The starting design is a 72-residue minibinder against a ribosomal protein N-acetylase, an acetyltransferase from Cyanobacteriota. It lays two helices and their connecting loop across one target helix and the loops nearby. All structures and binding effects described here are computed, and none has been measured.

Target: MKLDVRDGFYLSSIRKNDRAAYLDHLNDKSISDTIPLMPYPYTESMADWWIQRRIDFLNRNQLEISFALRNSKGYLIGSMGVDDLSLGETHRAEVGYWLAPAYRGQGLITDALGVFIQYAFNYLELTRLTAHTLDFNQASARVLEKNKFTLEGCLRQHTKTRNGLFDVLAWGLLNSD

Starting design: SAQETFDHLMRLYRFILRQIPAEGREEEDAEMFVKILLEHFNEEQIEALLAAARDPVERRLLQGALARVRAR

Structure prediction before any mutation:
């Protein structure tokens, strides 16, 4: 599946040959430090595990829940998807995303999230999306605000990363918003 | 430290197992996670982690990793 974003950037299915891009990007601490459960170093087996679980989920359910964000040459430069979906039992899911630093500062992830939100509401038939951001990650908070997410709370000392214990901002978006 | 890294990896393991229905994947997920442990720890570190581990799931994963590193 391909979802156009802008200027030749697009969202598409994660593929086995994306392994190298995952290793390159997720060993950049500017990315991994903003993702609470992201291990460091990020290893070949972690990439394989993530990719295989997403392929298996697609094969079992015939639904795309996680996308690669790609440049015009088809290289994976980011990721976007939901990760707490329970098919047939829930109306909501949590969105997560990241973008390689070379592509930041131009609104790309904001636009990609907008495209993904429409997919999640229309194809996954969700009515609510949630997101969590580490309290220091102002860039991600701004991406969520521009996509009309409402700040719903601050969960004090909610998340432990490899760099310590952090507060988490909790965000929500309704399809009716 | 090795213990802090292991605790972080176990949080990831538990998180991933809870997020998407995984019926029938228990052995495959454990095998993949054991490979991850071997990418992060040498034999001495796995022995030390196992000596400190009390949780049965943690112990099984570390025992699997120890067996594989010794078979290399």
């Amino acid at each position: 599946m391909k979802l156009d974003v802008r200027d030749g950037f697009y969202l598409s299915s994660i593929r086995k040959n994306d392994r190298a891009a995952y290793l390159d990007h997720l060993n950049d601490k500017s990315i991994s430090d903003t993702i609470p459960l992201m291990p460091y170093p990020y290893t070949e087996s972690m990439a394989d595990w993530w990719i295989q679980r997403r392929i298996d989920f697609l094969n079992r359910n015939q639904l795309e829940i996680s996308f690669a964000l790609r440049n015009s040459k088809g290289y994976l430069i980011g990721s976007m998807g939901v990760d707490d979906l329970s098919l047939g039992e829930t109306h909501r899911a949590e969105v997560g995303y990241w973008l390689a630093p070379a592509y930041r500062g131009q609104g790309l992830i904001t636009d990609a999230l907008g495209v993904f939100i429409q997919y999640a509401f229309n194809y996954l038939e969700l009515t609510r999306l949630t997101a969590h951001t580490l309290d220091f990650n102002q860039a991600s908070a701004r991406v969520l605000e521009k996509n009309k997410f409402t700040l719903e709370g601050c969960l004090r000392q909610h998340t432990k990363t490899r760099n310590g214990l952090f507060d988490v901002l909790a965000w929500g978006l309704l399809n009716s918003d | 430290s090795a213990q802090e890294t292991f605790d972080h990896l176990m949080r990831l393991y538990r998180f991933i197992l809870r997020q998407i229905p995984a019926e029938g994947r228990e052995e495959e997920d454990a095998e993949m996670f054991v490979k991850i442990l071997l990418e992060h720890f040498n034999e001495e570190q796995i022995e030390a982690l196992l000596a400190a581990a009390r949780d049965p799931v943690e112990r099984r994963l570390l025992q699997g990793a120890l067996a594989r590193v010794r078979a290399r």

The binder's first helix runs over target Leu37 and Pro39, its loop reaches target Arg53 and Phe57, and its second helix covers target Thr43, Ser45 and Met46. Both helices lean on target Trp49. Each mutant is compared with the working design, meaning the best so far.

The first mutant combines L17F and I36V. Binder Leu17 only grazes target Arg53, while binder Ile36 rests against target Ser45, Met46 and Trp49. The pair is expected to hurt and is dropped. No reliable bound structure emerges, and the blame can't be divided from this mutant alone.

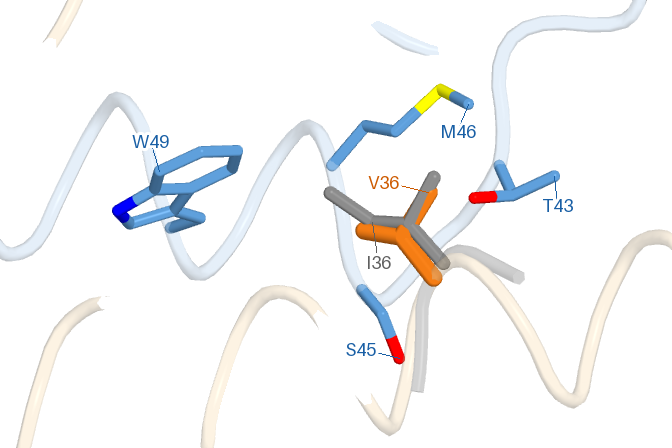
I36V beside target Ser45, Met46 and Trp49, with the old side chain gray, the new one orange and target residues blue. In every panel, a dashed line is a polar contact in that particular model; the discussion ignores those that don't recur across predictions.

Next come L9H and D29A together. Binder Leu9 brushes target Pro39 and Met46, and Asp29, on the binder's second helix, hydrogen-bonds to target Trp49 and forms a salt bridge with target Arg53. This is expected to hurt badly. The pose is uncertain. Alanine can make neither polar interaction, which is a plausible cause, though the histidine may contribute.

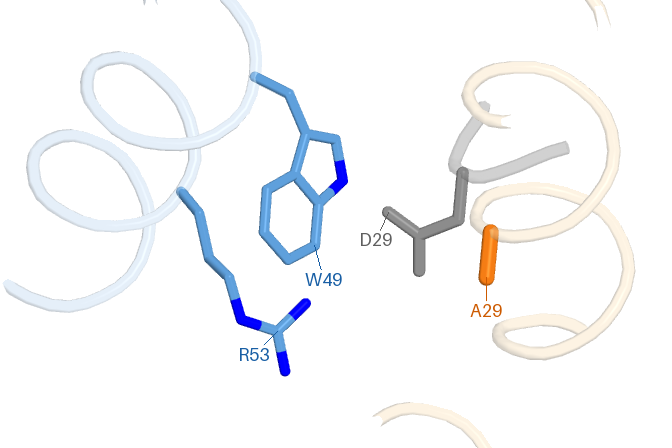
D29A with target Trp49 and Arg53.

D29N alters the same aspartate alone, and should neither help nor hurt. Asparagine hydrogen-bonds to both target Trp49 and Arg53, suggesting that the charge is dispensable if hydrogen bonding survives. The working design stays as it is, as it does after every tie.

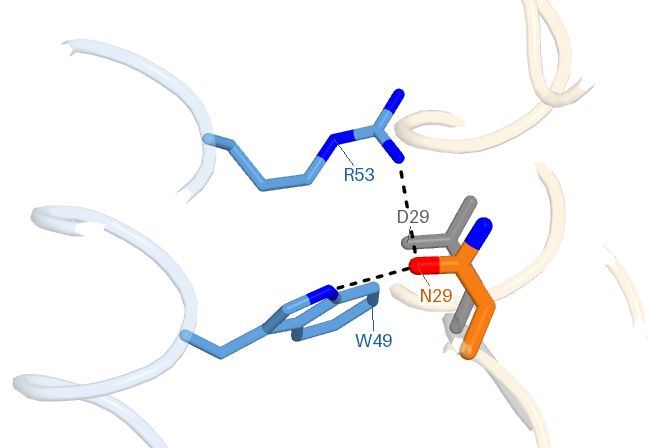
D29N with target Trp49 and Arg53.

I20V shortens a binder loop residue that lies against target Arg54 and Phe57 and bonds through its backbone to target Arg53. Predicted binding hardly moves. Valine keeps only the contact with target Phe57, which may be enough here.

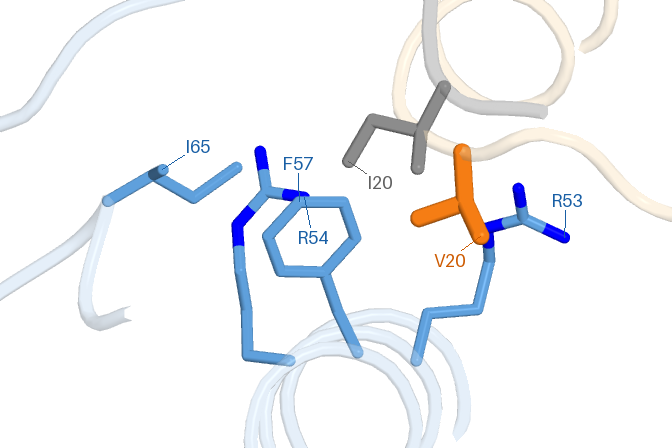
I20V among target Arg53, Arg54, Phe57 and Ile65.

E39S replaces a second-helix glutamate that hydrogen-bonds to target Thr43 and Ser45, including the latter's backbone. The change is expected to hurt. There is no dependable pose to inspect, but serine is probably too short to reach these partners at the start of the target helix.

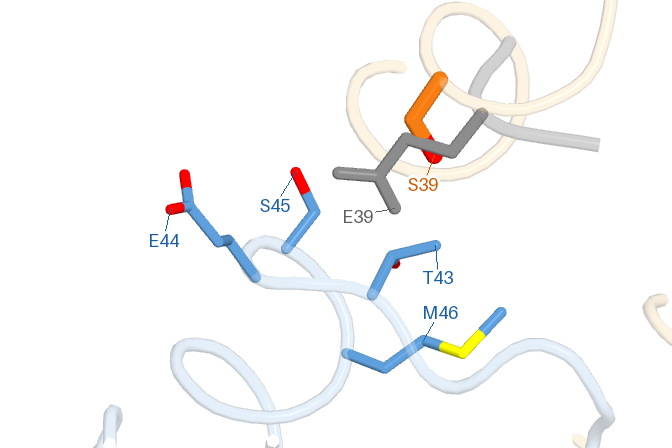
E39S near target Thr43, Glu44, Ser45 and Met46.

Binder Lys35 makes only glancing contact with target Ser45, and K35N is expected to make little difference. Asparagine touches that serine just as lightly, as one might expect at the rim of an interface.

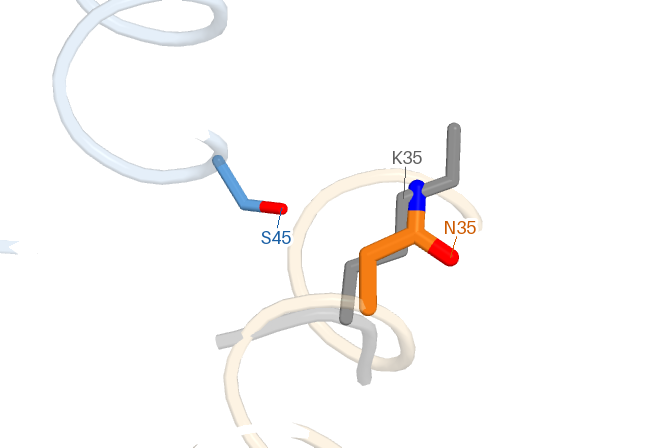
K35N beside target Ser45.

R25Q changes a binder loop arginine that pairs with target Asp56 but also sits near the positive charge of target Arg53. The prediction is a tie. Glutamine hydrogen-bonds to target Arg60, and that bond plus reduced repulsion may offset the lost salt bridge.

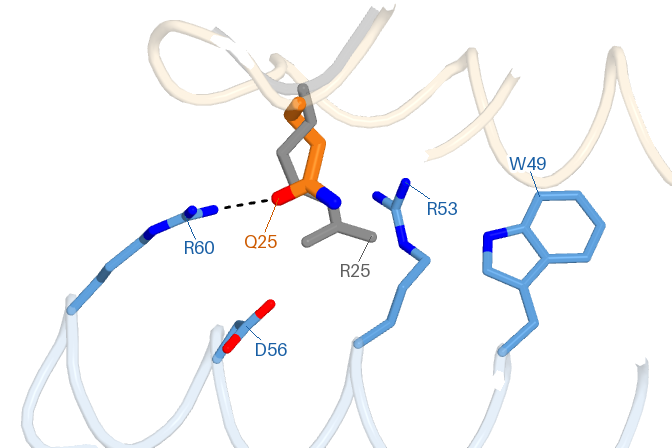
R25Q with target Arg53, Asp56 and Arg60.

H8I removes a first-helix histidine that rests on target Leu37 and hydrogen-bonds to its backbone. Neither help nor harm is expected. Isoleucine settles against target Pro39 and Arg162, apparently trading a polar contact for packing of similar worth.

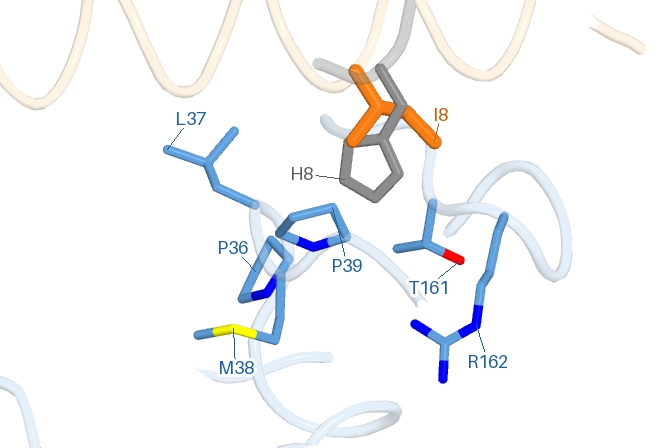
H8I near target Leu37, Pro39 and Arg162.

One turn along, L12V changes a binder leucine that sits on target Pro39. This is expected to help, and it enters the working design. Valine touches both target Leu37 and Pro39, while binder Ile16 gains contact with target Met46 and binder Gln19 with target Trp50. The benefit may come from how the whole helix settles.

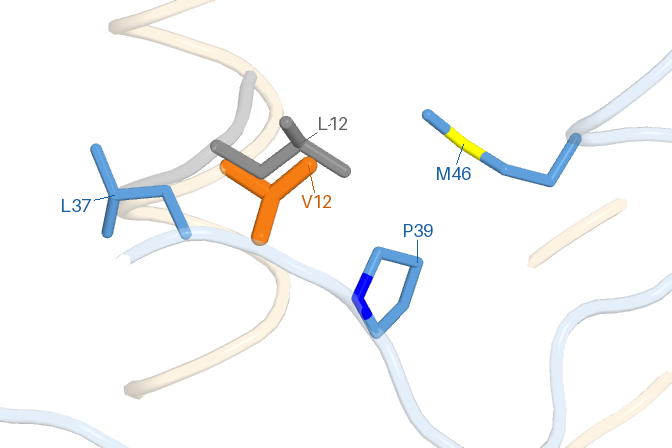
L12V with target Leu37, Pro39 and Met46.

The next mutant pairs I20M with I36V. Binder Ile20 now lies against target Arg54, Phe57 and Ile65, with its backbone bonded to target Arg53, and binder Ile36 still covers target Ser45, Met46 and Trp49. Together the changes are expected to help, so both are carried forward. Methionine keeps the three packing partners, and its backbone bonds to that of target Asp83 instead, while valine lets go of target Trp49. A flexible methionine may suit this patch, but neither change is tested alone.

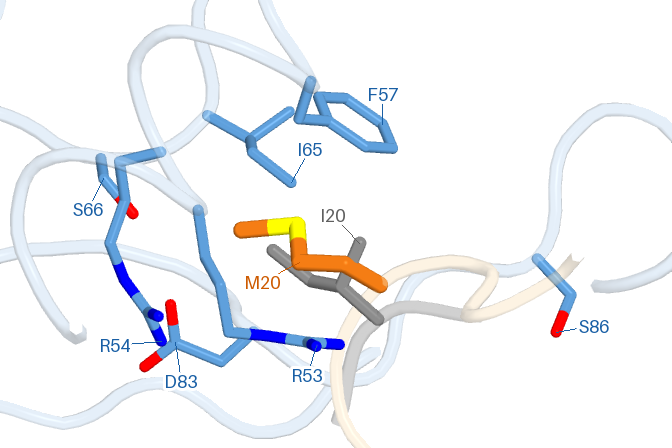
I20M among target Arg54, Phe57, Ile65 and Asp83.

A22L enlarges a binder loop alanine that has no consistent contact with the target. It is expected to help and is kept. Leucine reaches target Arg53, Asp56, Phe57 and Arg60. That patch looks polar, but the aromatic ring and the carbon stems of the arginines likely offer a good nonpolar surface.

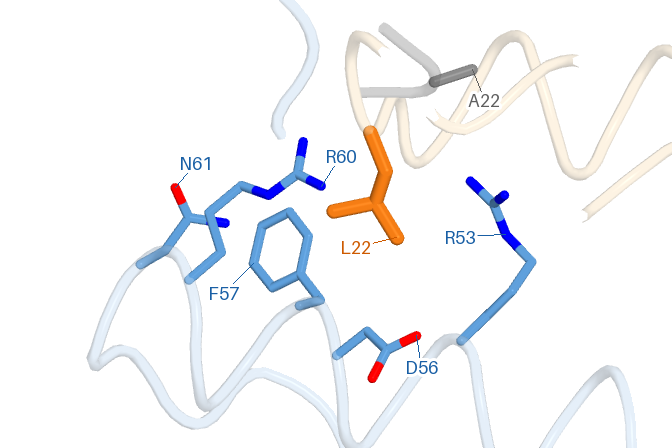
A22L with target Arg53, Asp56, Phe57 and Arg60.

R25F returns to the binder arginine that pairs with target Asp56 near target Arg53. It is expected to hurt a great deal. Phenylalanine lies against the aspartate, probably shielding a charged group from water while giving it no polar partner.

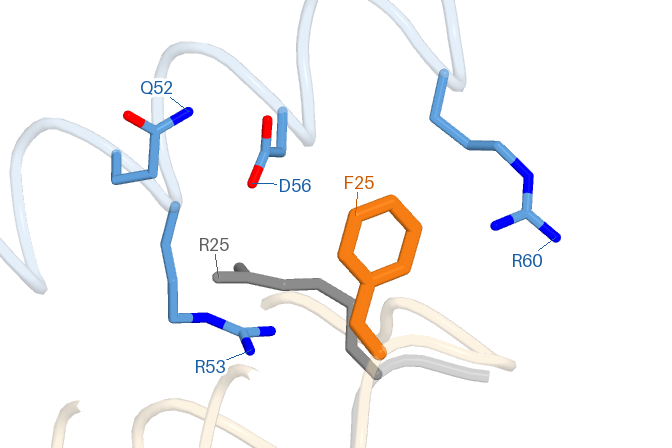
R25F near target Arg53, Asp56 and Arg60.

R25L swaps the same salt-bridging arginine for leucine. Severe harm is expected here too, and the binder can't be placed with confidence. Since glutamine is tolerated, albeit in the starting design, the position seems to need polarity more than positive charge.

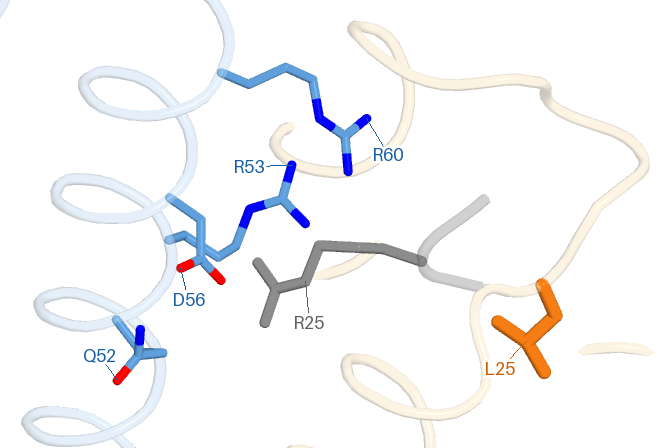
R25L laid onto the earlier design's pose, with target Arg53, Asp56 and Arg60.

H8L replaces the binder histidine that at this stage touches target Leu37 and bonds to the backbone of target Met38. Predicted binding is about level. Leucine keeps the contact with target Leu37, and binder Arg11 joins it there, so packing again seems able to stand in for the hydrogen bond.

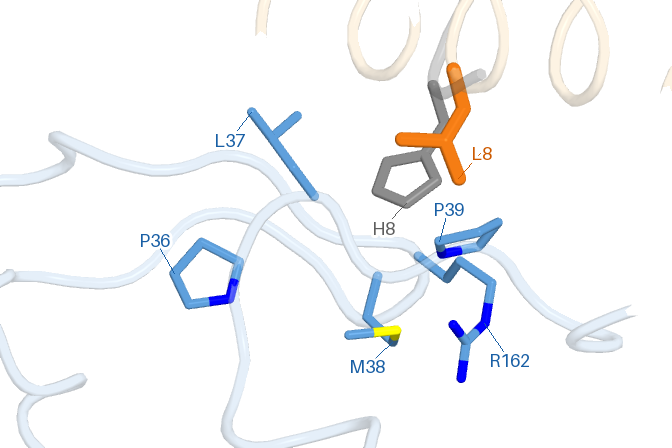
H8L beside target Leu37, Met38 and Pro39.

L17F now appears alone, at a binder leucine that skims target Trp49 and Arg53. It is expected to hurt severely. Phenylalanine finds no lasting target contact, and binder Val12, Gln19 and Leu22 lose their contacts with target Pro39, Asp84 and Asp56, respectively. The ring may disturb the binder's own packing and shift its binding face.

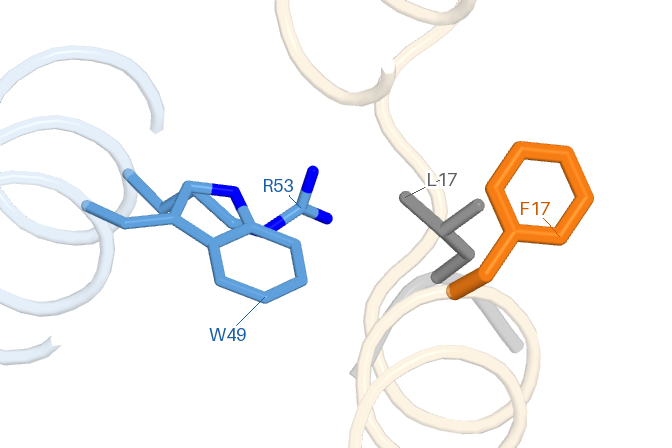
L17F with target Trp49 and Arg53.

Another mutant combines that L17F change with L9I, at a binder leucine lightly touching target Pro39. The pair is expected to hurt heavily, and it yields no trustworthy pose. L17F could account for this by itself, so all we learn about L9I is that it offers no rescue.

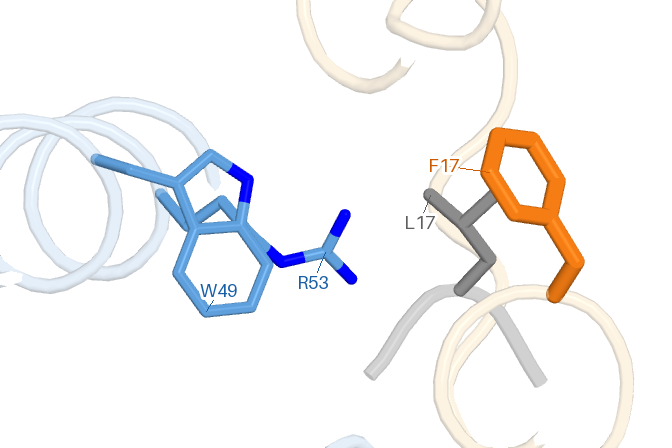
L17F in the double mutant, with target Trp49 and Arg53.

V12W puts a much larger side chain where binder Val12 meets target Leu37 and Pro39. The change is expected to help and joins the working design. Tryptophan spans target Pro39, Met46 and Trp49, and binder His8 gains hydrogen bonds to the backbone of target Pro36 and Leu37, although binder Phe33 loses touch with target Trp49. Valine beats leucine and tryptophan beats valine, so size alone is no guide. Each step reaches more of this hydrophobic patch, which may be what counts.

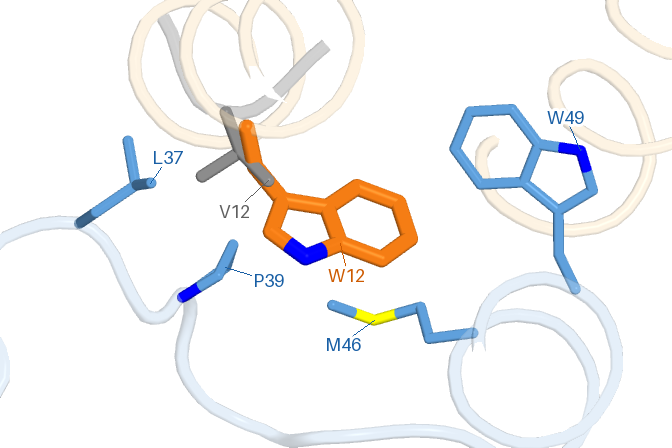
V12W among target Leu37, Pro39, Met46 and Trp49.

That mutant is the best overall. It differs from the start by L12W, I20M, A22L and I36V, and it is predicted to bind far better, with a confidently modelled interface.

Final design: SAQETFDHLMRWYRFILRQMPLEGREEEDAEMFVKVLLEHFNEEQIEALLAAARDPVERRLLQGALARVRAR

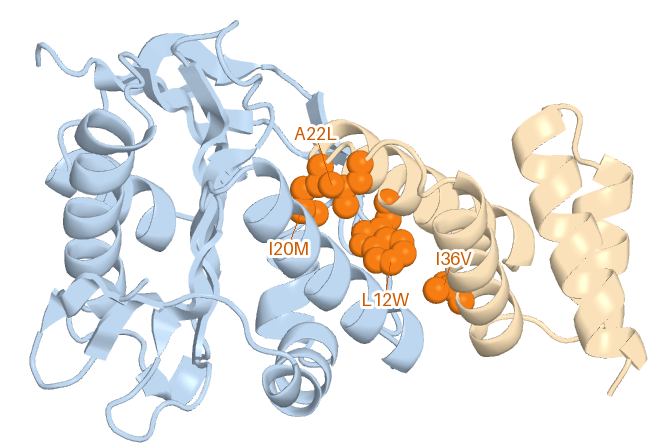
The final complex, with the target pale blue, the binder pale orange and side chains that differ from the start as orange spheres.

For this target, the predictions favor broad hydrophobic coverage of its Pro39, Met46 and Trp49, supplied by a tryptophan at binder position 12 with Tyr13, Ile16, Met32 and Val36 around it. They also favor nonpolar side chains in the binder loop, Met20 and Leu22, against target Phe57 and the neighboring arginines. Polar anchors complete the interface: a hydrogen-bonding aspartate or asparagine at binder position 29 for target Trp49 and Arg53, a glutamate at 39 for target Thr43 and Ser45, and a polar residue such as arginine at 25 near target Asp56. Binder positions 8 and 35 tolerate the substitutions tried. The changes to avoid in the binder are a hydrophobic residue at 25, a side chain as short as serine at 39, and phenylalanine at 17, even though the leucine there makes little contact with the target.